Student: The target is a cold-shock protein from Brevundimonas: MDFDELVRIGWSPTLWKEEAAMPTGTLKFVSPDGRFGMISRDDKAPKVFVHINEARRAGLEDLPFGARFRFDVDADTETRPQAINLERL

The starting binder is: VSEIFAELYRKAERKLLKARGNPRKVRKIAEEMYNEMDYVFAEMMDELIEEEEKNEEEKEELEEEKEELTTAYYRARSLLNELFAYVLSNSQ

Backbone model:
């Protein structure tokens, strides 16, 4: 059944409602040398990897354990998801 | 635990030796392999930390597993550093 058939029978996509809030979370693991970690997301999605380079792009000098962040998830089928565009809360 | 990092190192060895003579490709491959090691370590550590939070009775055993994982990770990174330096020096 194609899209035109769905519209003809009164099917309506509800995907147009967009929640604009960026994910937020808490840094729960930092590697012993401080170069990367894992953020525990407030929305209970799987934890997301973050590299120190993303913290530095946000003006931080390190990845402080327990810090709260707002972020985007850069997901790609060839690359494991990671946090980007960090903003410390 | 150490089997995963040994496999990653062998993968890195094959890719880096094949790219020798091309410094840009060598640097790109090394960056990819470092990132893969970091991701695998972070995922495995996260699993152990979550298990530790759920199971006080196994805390000492899980601490030993975290230490073993950390040792294996840094050993593999050290070997990759040596391989990367070797391949770069032979690539000009």
């Amino acid at each position: 059944m194609d899209f035109d058939e769905l519209v003809r029978i009164g099917w309506s996509p509800t995907l147009w409602k967009e929640e604009a809030a960026m994910p937020t979370g808490t840094l729960k693991f930092v590697s012993p040398d401080g170069r990367f970690g894992m953020i525990s997301r407030d929305d209970k999605a799987p934890k997301v990897f973050v590299h120190i380079n993303e913290a530095r792009r946000a003006g931080l000098e390190d990845l402080p354990f327990g810090a709260r962040f707002r972020f985007d998830v850069d997901a790609d089928t060839e690359t494991r998801p990671q946090a980007i565009n960090l903003e410390r809360l | 635990v150490s089997e995963i990092f040994a496999e990653l190192y062998r993968k890195a060895e094959r890719k880096l030796l094949k790219a020798r003579g091309n410094p840009r490709k060598v640097r790109k491959i090394a960056e990819e392999m470092y990132n893969e090691m970091d991701y695998v370590f972070a995922e495995m550590m996260d699993e152990l930390i979550e298990e530790e939070e759920k199971n006080e009775e196994e805390k000492e055993e899980l601490e030993e597993e975290k230490e073993e994982l950390t040792t294996a990770y840094y050993r593999a990174r050290s070997l990759l550093n040596e391989l990367f330096a070797y391949v770069l020096s032979n690539s000009q």

Tutor: Every structure and every effect on binding described here comes from computation rather than experiment.

Student: The binder's Val40 grazes target Arg80, and its Tyr73 hydrogen-bonds to target Arg35 and rests against Phe36. What about Val40 to Tyr with Tyr73 to Leu?

Tutor: Predicted affinity is much lower, with no reliable placement of the binder. Leucine cannot make that hydrogen bond, but either substitution could be responsible.

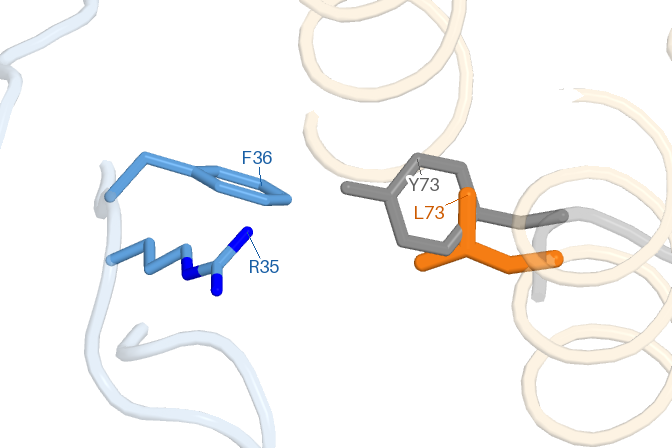
Tyr73 to Leu near target Arg35 and Phe36, with the old side chain gray, the new one orange and target residues blue. Each close-up shows one of several predicted models, with close polar atoms joined by dashes; the discussion ignores those that don't recur across predictions.

Student: Next come Asp38 to Arg, Phe41 to Gln, Glu43 to Trp and Tyr73 to Ser. Asp38 pairs with target Arg35 and touches Phe36 and Phe49; Phe41 meets target Pro32 and Phe36; Glu43 pairs with target Arg80; Tyr73 is as before.

Tutor: The set is predicted to be strongly deleterious, leaving the pose uncertain. Repulsion between the new arginine and target Arg35 may contribute.

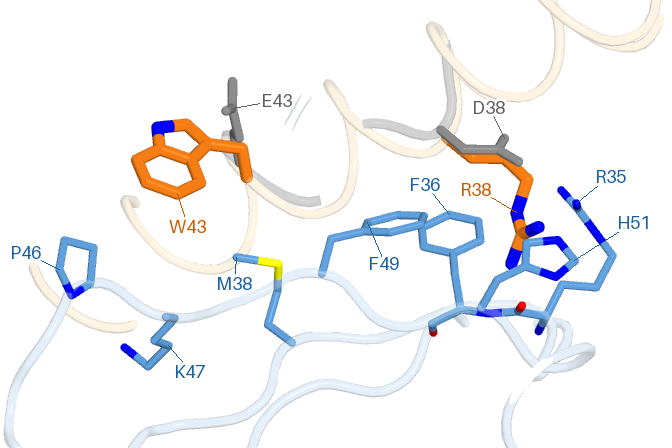
Glu43 to Trp and Asp38 to Arg, overlaid on the earlier pose near target Arg35, Phe36 and Lys47.

Student: And Phe41 to Trp alone, against target Pro32 and Phe36?

Tutor: Predicted affinity is lower, and no dependable pose emerges. The double ring may be too bulky here.

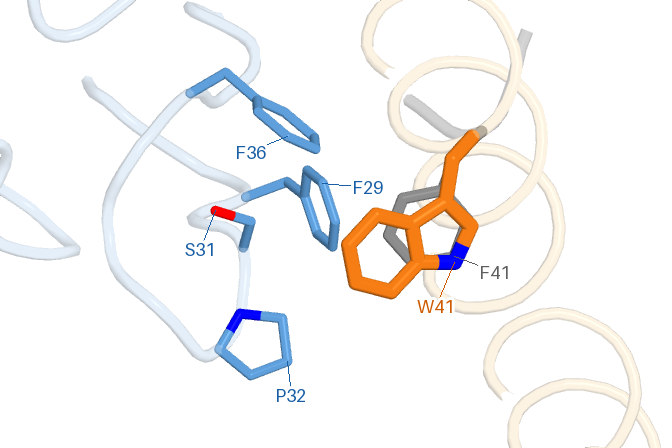
Phe41 to Trp near target Phe29, Pro32 and Phe36.

Student: Binder Glu53 has no lasting target contact. What does Glu53 to Asp do?

Tutor: It is predicted to be neutral. Aspartate makes no lasting contact either, and the parent sequence stays.

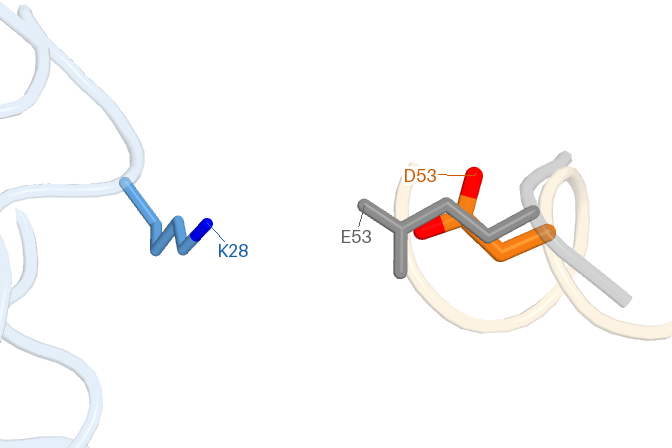
Glu53 to Asp near target Lys28.

Student: Binder Ala42 nestles among target Phe29, Phe36, Met38 and Phe49. Suppose Ala42 to Ile joins Asp38 to Tyr, Glu53 to Gln and Tyr73 to Leu, whose original contacts are unchanged?

Tutor: Predicted affinity is far lower, without a credible pose. Isoleucine could crowd that hydrophobic patch, though the step also removes both polar links to target Arg35.

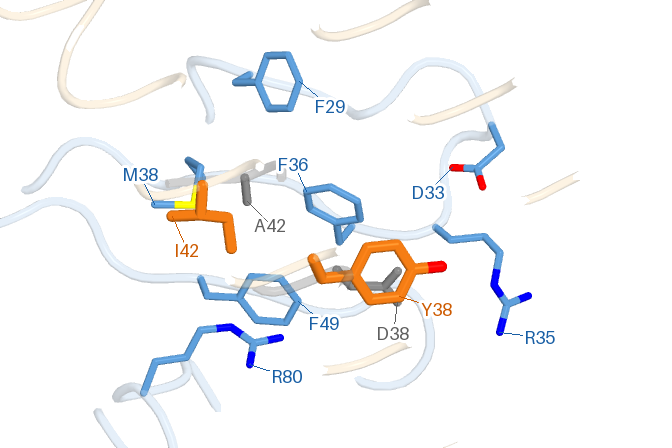
Ala42 to Ile and Asp38 to Tyr near target Phe29, Arg35, Phe36 and Phe49.

Student: What about Ala42 to Glu in that patch, with Ile49 to Pro, where isoleucine touches target Phe29?

Tutor: The pair is predicted to be severely deleterious, and placement is unreliable. Burying a charge and putting proline inside a helix are both plausible costs.

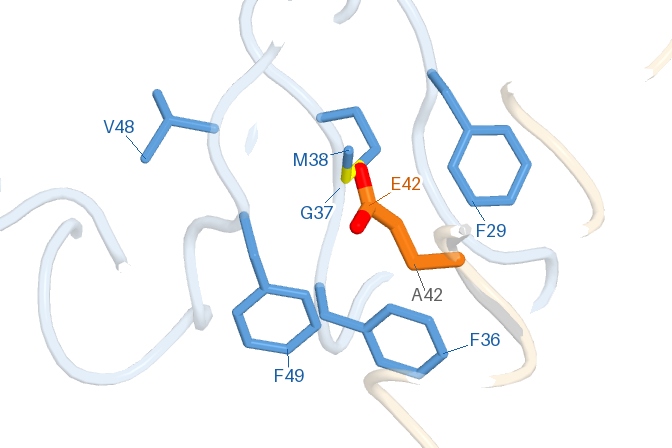
Ala42 to Glu, overlaid on the earlier pose near target Phe29, Phe36, Met38 and Phe49.

Student: How does Phe41 to Gln fare by itself, beside target Pro32 and Phe36?

Tutor: Predicted affinity is lower, with the pose unresolved. Taken with the tryptophan result, this suggests that both ring character and size matter.

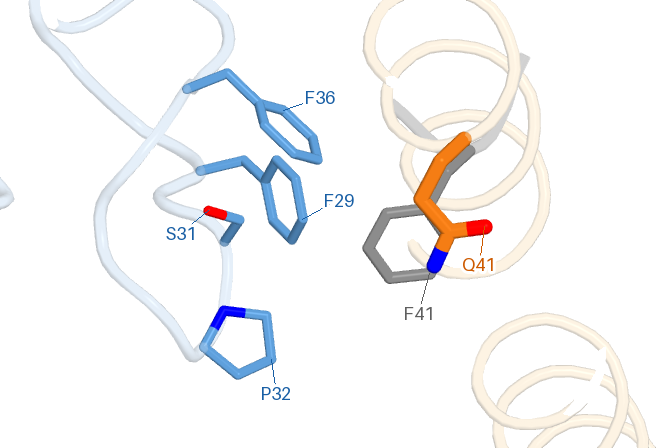
Phe41 to Gln near target Phe29, Pro32 and Phe36.

Student: Binder Met45 lies against target Phe29. What about Met45 to Leu?

Tutor: It is predicted to be deleterious. Leucine still touches Phe29, but binder Phe41 loses target Pro32, so branching may disturb the neighboring fit.

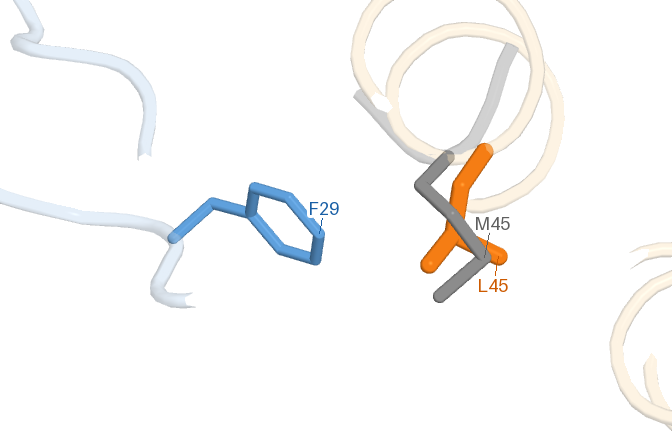
Met45 to Leu beside target Phe29.

Student: Binder Asp46 touches target Met38 and forms a salt bridge with Lys47. What happens with Asp46 to Ala?

Tutor: Predicted affinity is much higher, and this becomes the parent sequence. Alanine touches both residues without the salt bridge. Binder Phe41 gains target Phe29, and binder Glu50 hydrogen-bonds to target Ser40 and lies against Lys47, although binder Tyr73 loses its hydrogen bond to target Arg35. A small, uncharged, helix-favoring residue probably seats better beside the hydrophobic Met38.

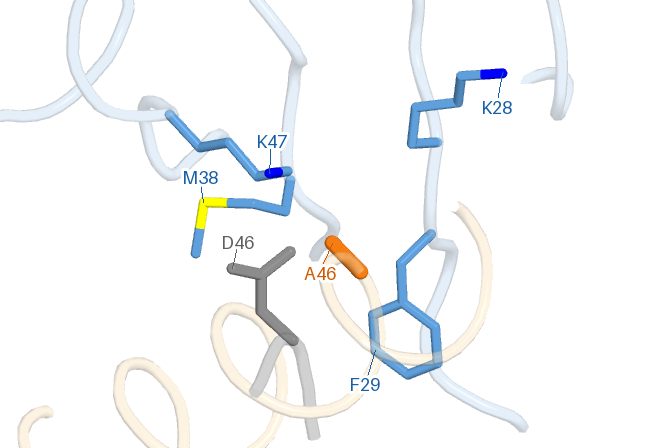
Asp46 to Ala near target Met38 and Lys47.

Student: Now take Met45 to Phe, Ala46 to Trp, Ile49 to Trp and Tyr74 to Met. Met45 and Ile49 touch target Phe29, Ala46 meets target Met38 and Lys47, and Tyr74 touches target Pro32.

Tutor: Predicted affinity is sharply lower, with no trustworthy pose. So much added bulk on one helix face may hold the proteins apart.

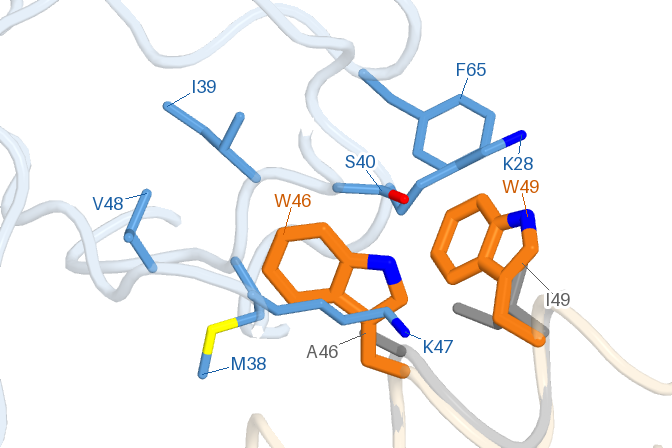
Ala46 to Trp and Ile49 to Trp, overlaid on the earlier pose near target Met38, Lys47 and Phe65.

Student: And Lys28 to Arg, at a binder position with no persistent target contact?

Tutor: That is predicted to be neutral and is not kept. Arginine also stays clear of the target, while binder Glu36 gains contact with target Arg80.

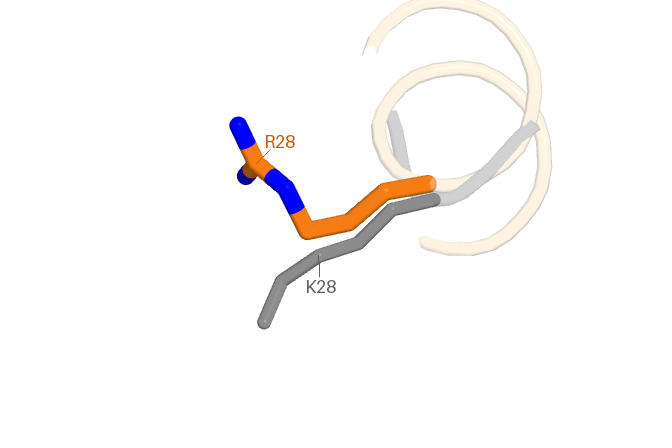
Lys28 to Arg on the binder, with no target residue close enough to draw.

Student: Binder Asp38 still meets target Arg35, Phe36 and Phe49, and Glu43 now touches target Met38. What about Asp38 to Leu with Glu43 to Arg?

Tutor: Together they are predicted to be strongly deleterious, and the pose is doubtful. Losing both acids may be costly near target Arg35 and Lys47.

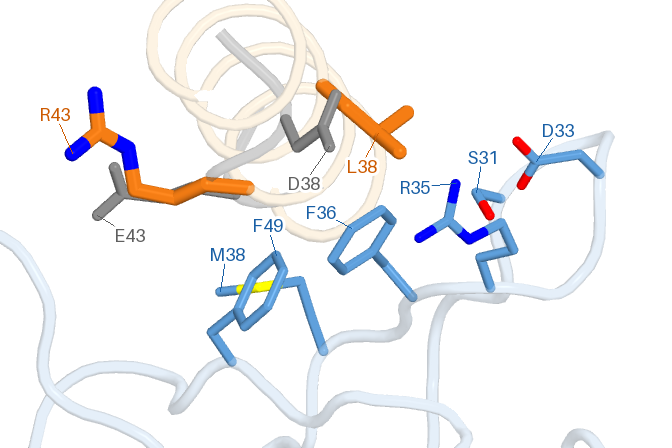
Asp38 to Leu and Glu43 to Arg near target Arg35, Phe36 and Met38.

Student: Consider Glu7 to Ala, away from the interface, with Tyr39 to Phe, where tyrosine touches target Met38, Phe49 and Arg80.

Tutor: Predicted affinity is lower. Ala7 stays out of contact, while Phe39 keeps target Phe49 and Arg80 but loses Met38. The hydroxyl may help position the ring, although its effect is not isolated.

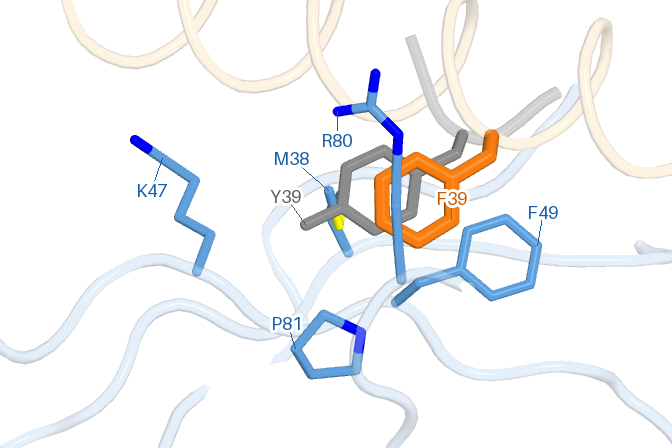
Tyr39 to Phe near target Met38, Phe49 and Arg80.

Student: What about Glu36 to Gly, Glu47 to Asp, Ile49 to Phe and Glu53 to Asp? Respectively, the originals graze target Arg80, brush target Lys47, touch target Phe29 and pair with target Lys28.

Tutor: The combination is predicted to be deleterious. Asp47 gains a salt bridge to target Lys47 and the others keep their partners, but binder Glu50 no longer lies against that lysine. These contacts give no clear explanation.

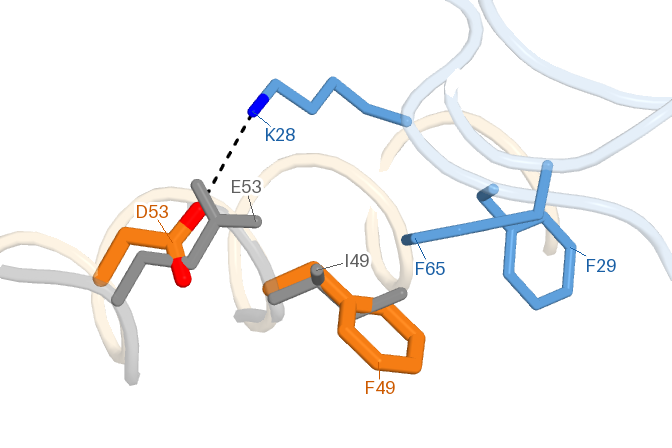
Ile49 to Phe and Glu53 to Asp near target Lys28, Phe29 and Phe65.

Student: Next are Asp38 to Thr, Ala42 to Met, Ile49 to Lys and Glu50 to Tyr. The first three originals contact the target's aromatic patch, Asp38 also pairs with target Arg35, and Glu50 bonds to target Ser40 and Lys47.

Tutor: Predicted affinity is far lower, with no convincing placement. Crowding at binder position 42 and lost salt bridges are both possible causes.

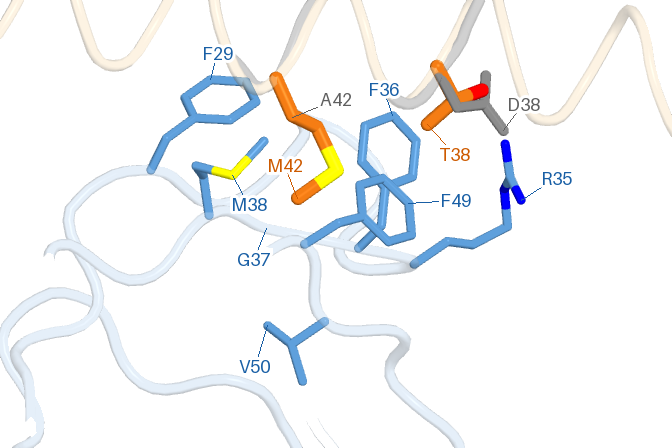
Ala42 to Met and Asp38 to Thr, overlaid on the earlier pose near target Arg35, Phe36 and Phe49.

Student: And Ala42 to Asn, Glu43 to Asp, Glu47 to Asn and Ile49 to Thr? The originals meet the target's hydrophobic patch, Met38, Lys47 (lightly) and Phe29, respectively.

Tutor: This step is predicted to be heavily deleterious, leaving no settled pose. Polar groups at binder positions 42 and 49 probably suit that surface poorly.

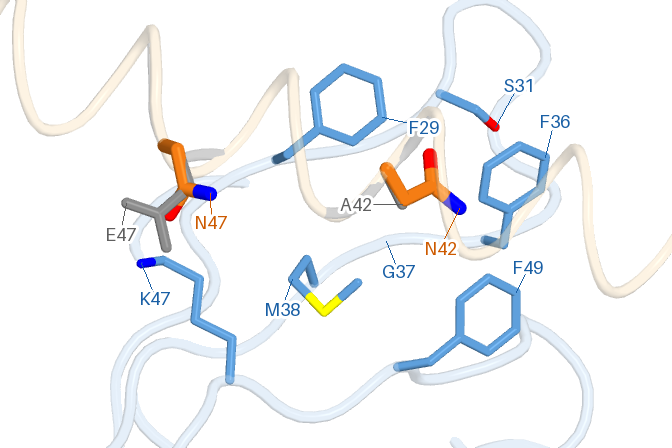
Ala42 to Asn and Glu47 to Asn, overlaid on the earlier pose near target Phe29, Met38 and Lys47.

Student: Binder Phe41 touches target Phe29, Pro32 and Phe36, and Glu47 brushes target Lys47. What about Phe41 to Tyr with Glu47 to Asn?

Tutor: Predicted affinity is higher, so both enter the parent sequence. Tyr41 keeps target Phe29 and Phe36, though not Pro32, and Asn47 hydrogen-bonds to target Lys47. Tyrosine preserves the six-membered ring, unlike glutamine or tryptophan, but either substitution could supply the gain.

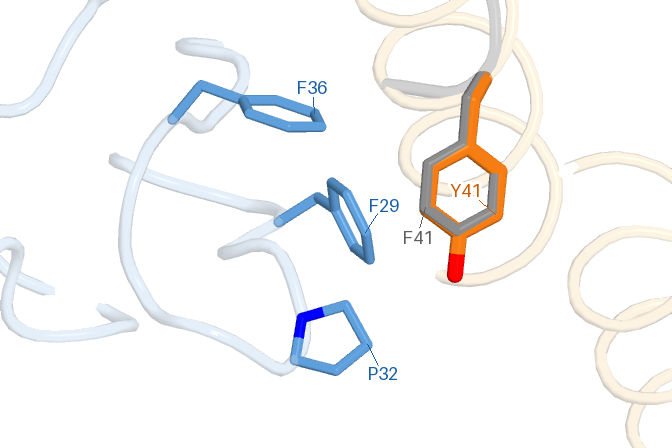
Phe41 to Tyr near target Phe29, Pro32 and Phe36.

Student: Binder Glu32 has no regular contact, and Glu43 now only grazes target Met38. How do Glu32 to Lys and Glu43 to Leu fare?

Tutor: They are predicted to be neutral and are left behind. Lys32 stays out of contact and Leu43 meets target Lys47, suggesting that position 43 no longer needs an acid.

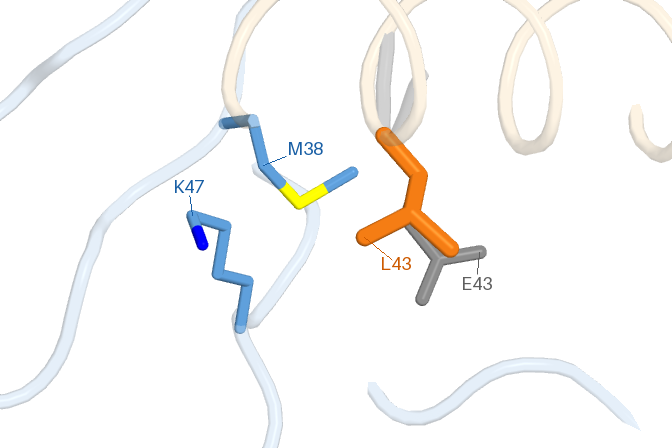
Glu43 to Leu near target Met38 and Lys47.

Student: What about Val1 to Gly, Asn35 to Gly, Met44 to Gln and Lys54 to Arg? Of these binder residues, only Asn35 reaches the target, brushing Arg80.

Tutor: The set is predicted to be beneficial and is kept. None of the new residues holds a target contact, so the contacts do not explain the gain.

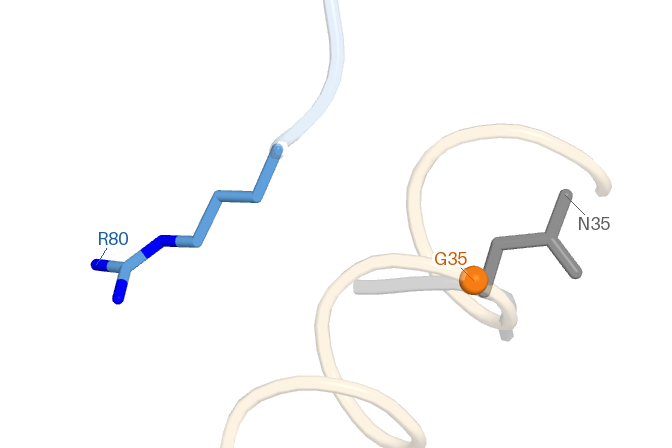
Asn35 to Gly near target Arg80.

Student: Which design comes out best overall?

Tutor: That one, with a confidently modeled interface and much higher predicted affinity than the start. It carries Asp46 to Ala, Phe41 to Tyr, Glu47 to Asn and the four substitutions just described.

Its sequence is: GSEIFAELYRKAERKLLKARGNPRKVRKIAEEMYGEMDYVYAEQMANLIEEEERNEEEKEELEEEKEELTTAYYRARSLLNELFAYVLSNSQ

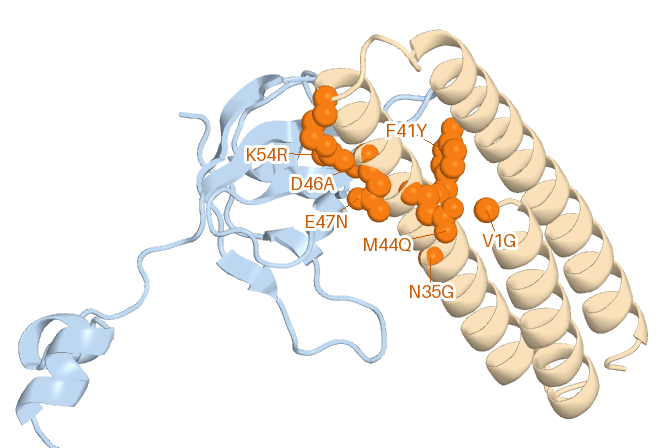
The final complex, with the target pale blue, the binder pale orange and side chains that differ from the start as orange spheres.

Student: What does this target want from a binder?

Tutor: The predictions favor a helix lying across target Phe29, Phe36, Met38 and Phe49, with small alanines at binder positions 42 and 46. Around them, the binder uses tyrosine at 39, a six-membered aromatic ring at 41, flexible methionine at 45 and hydrophobic isoleucine at 49. Binder Asp38 lies against target Phe36 and Phe49, and binder Tyr74 covers target Pro32.

Polar partners line the edge: binder Asn47 and Glu50 engage target Lys47, Glu50 also bonds to target Ser40, and binder Glu53 pairs with target Lys28.

On the binder, the predictions argue against aspartate at 46, tryptophan or glutamine at 41, and leucine at 45. Enlarging Ala42 or replacing Asp38 also looks risky, though these appear only in combinations. Close hydrophobic fit seems to count for more than any single salt bridge.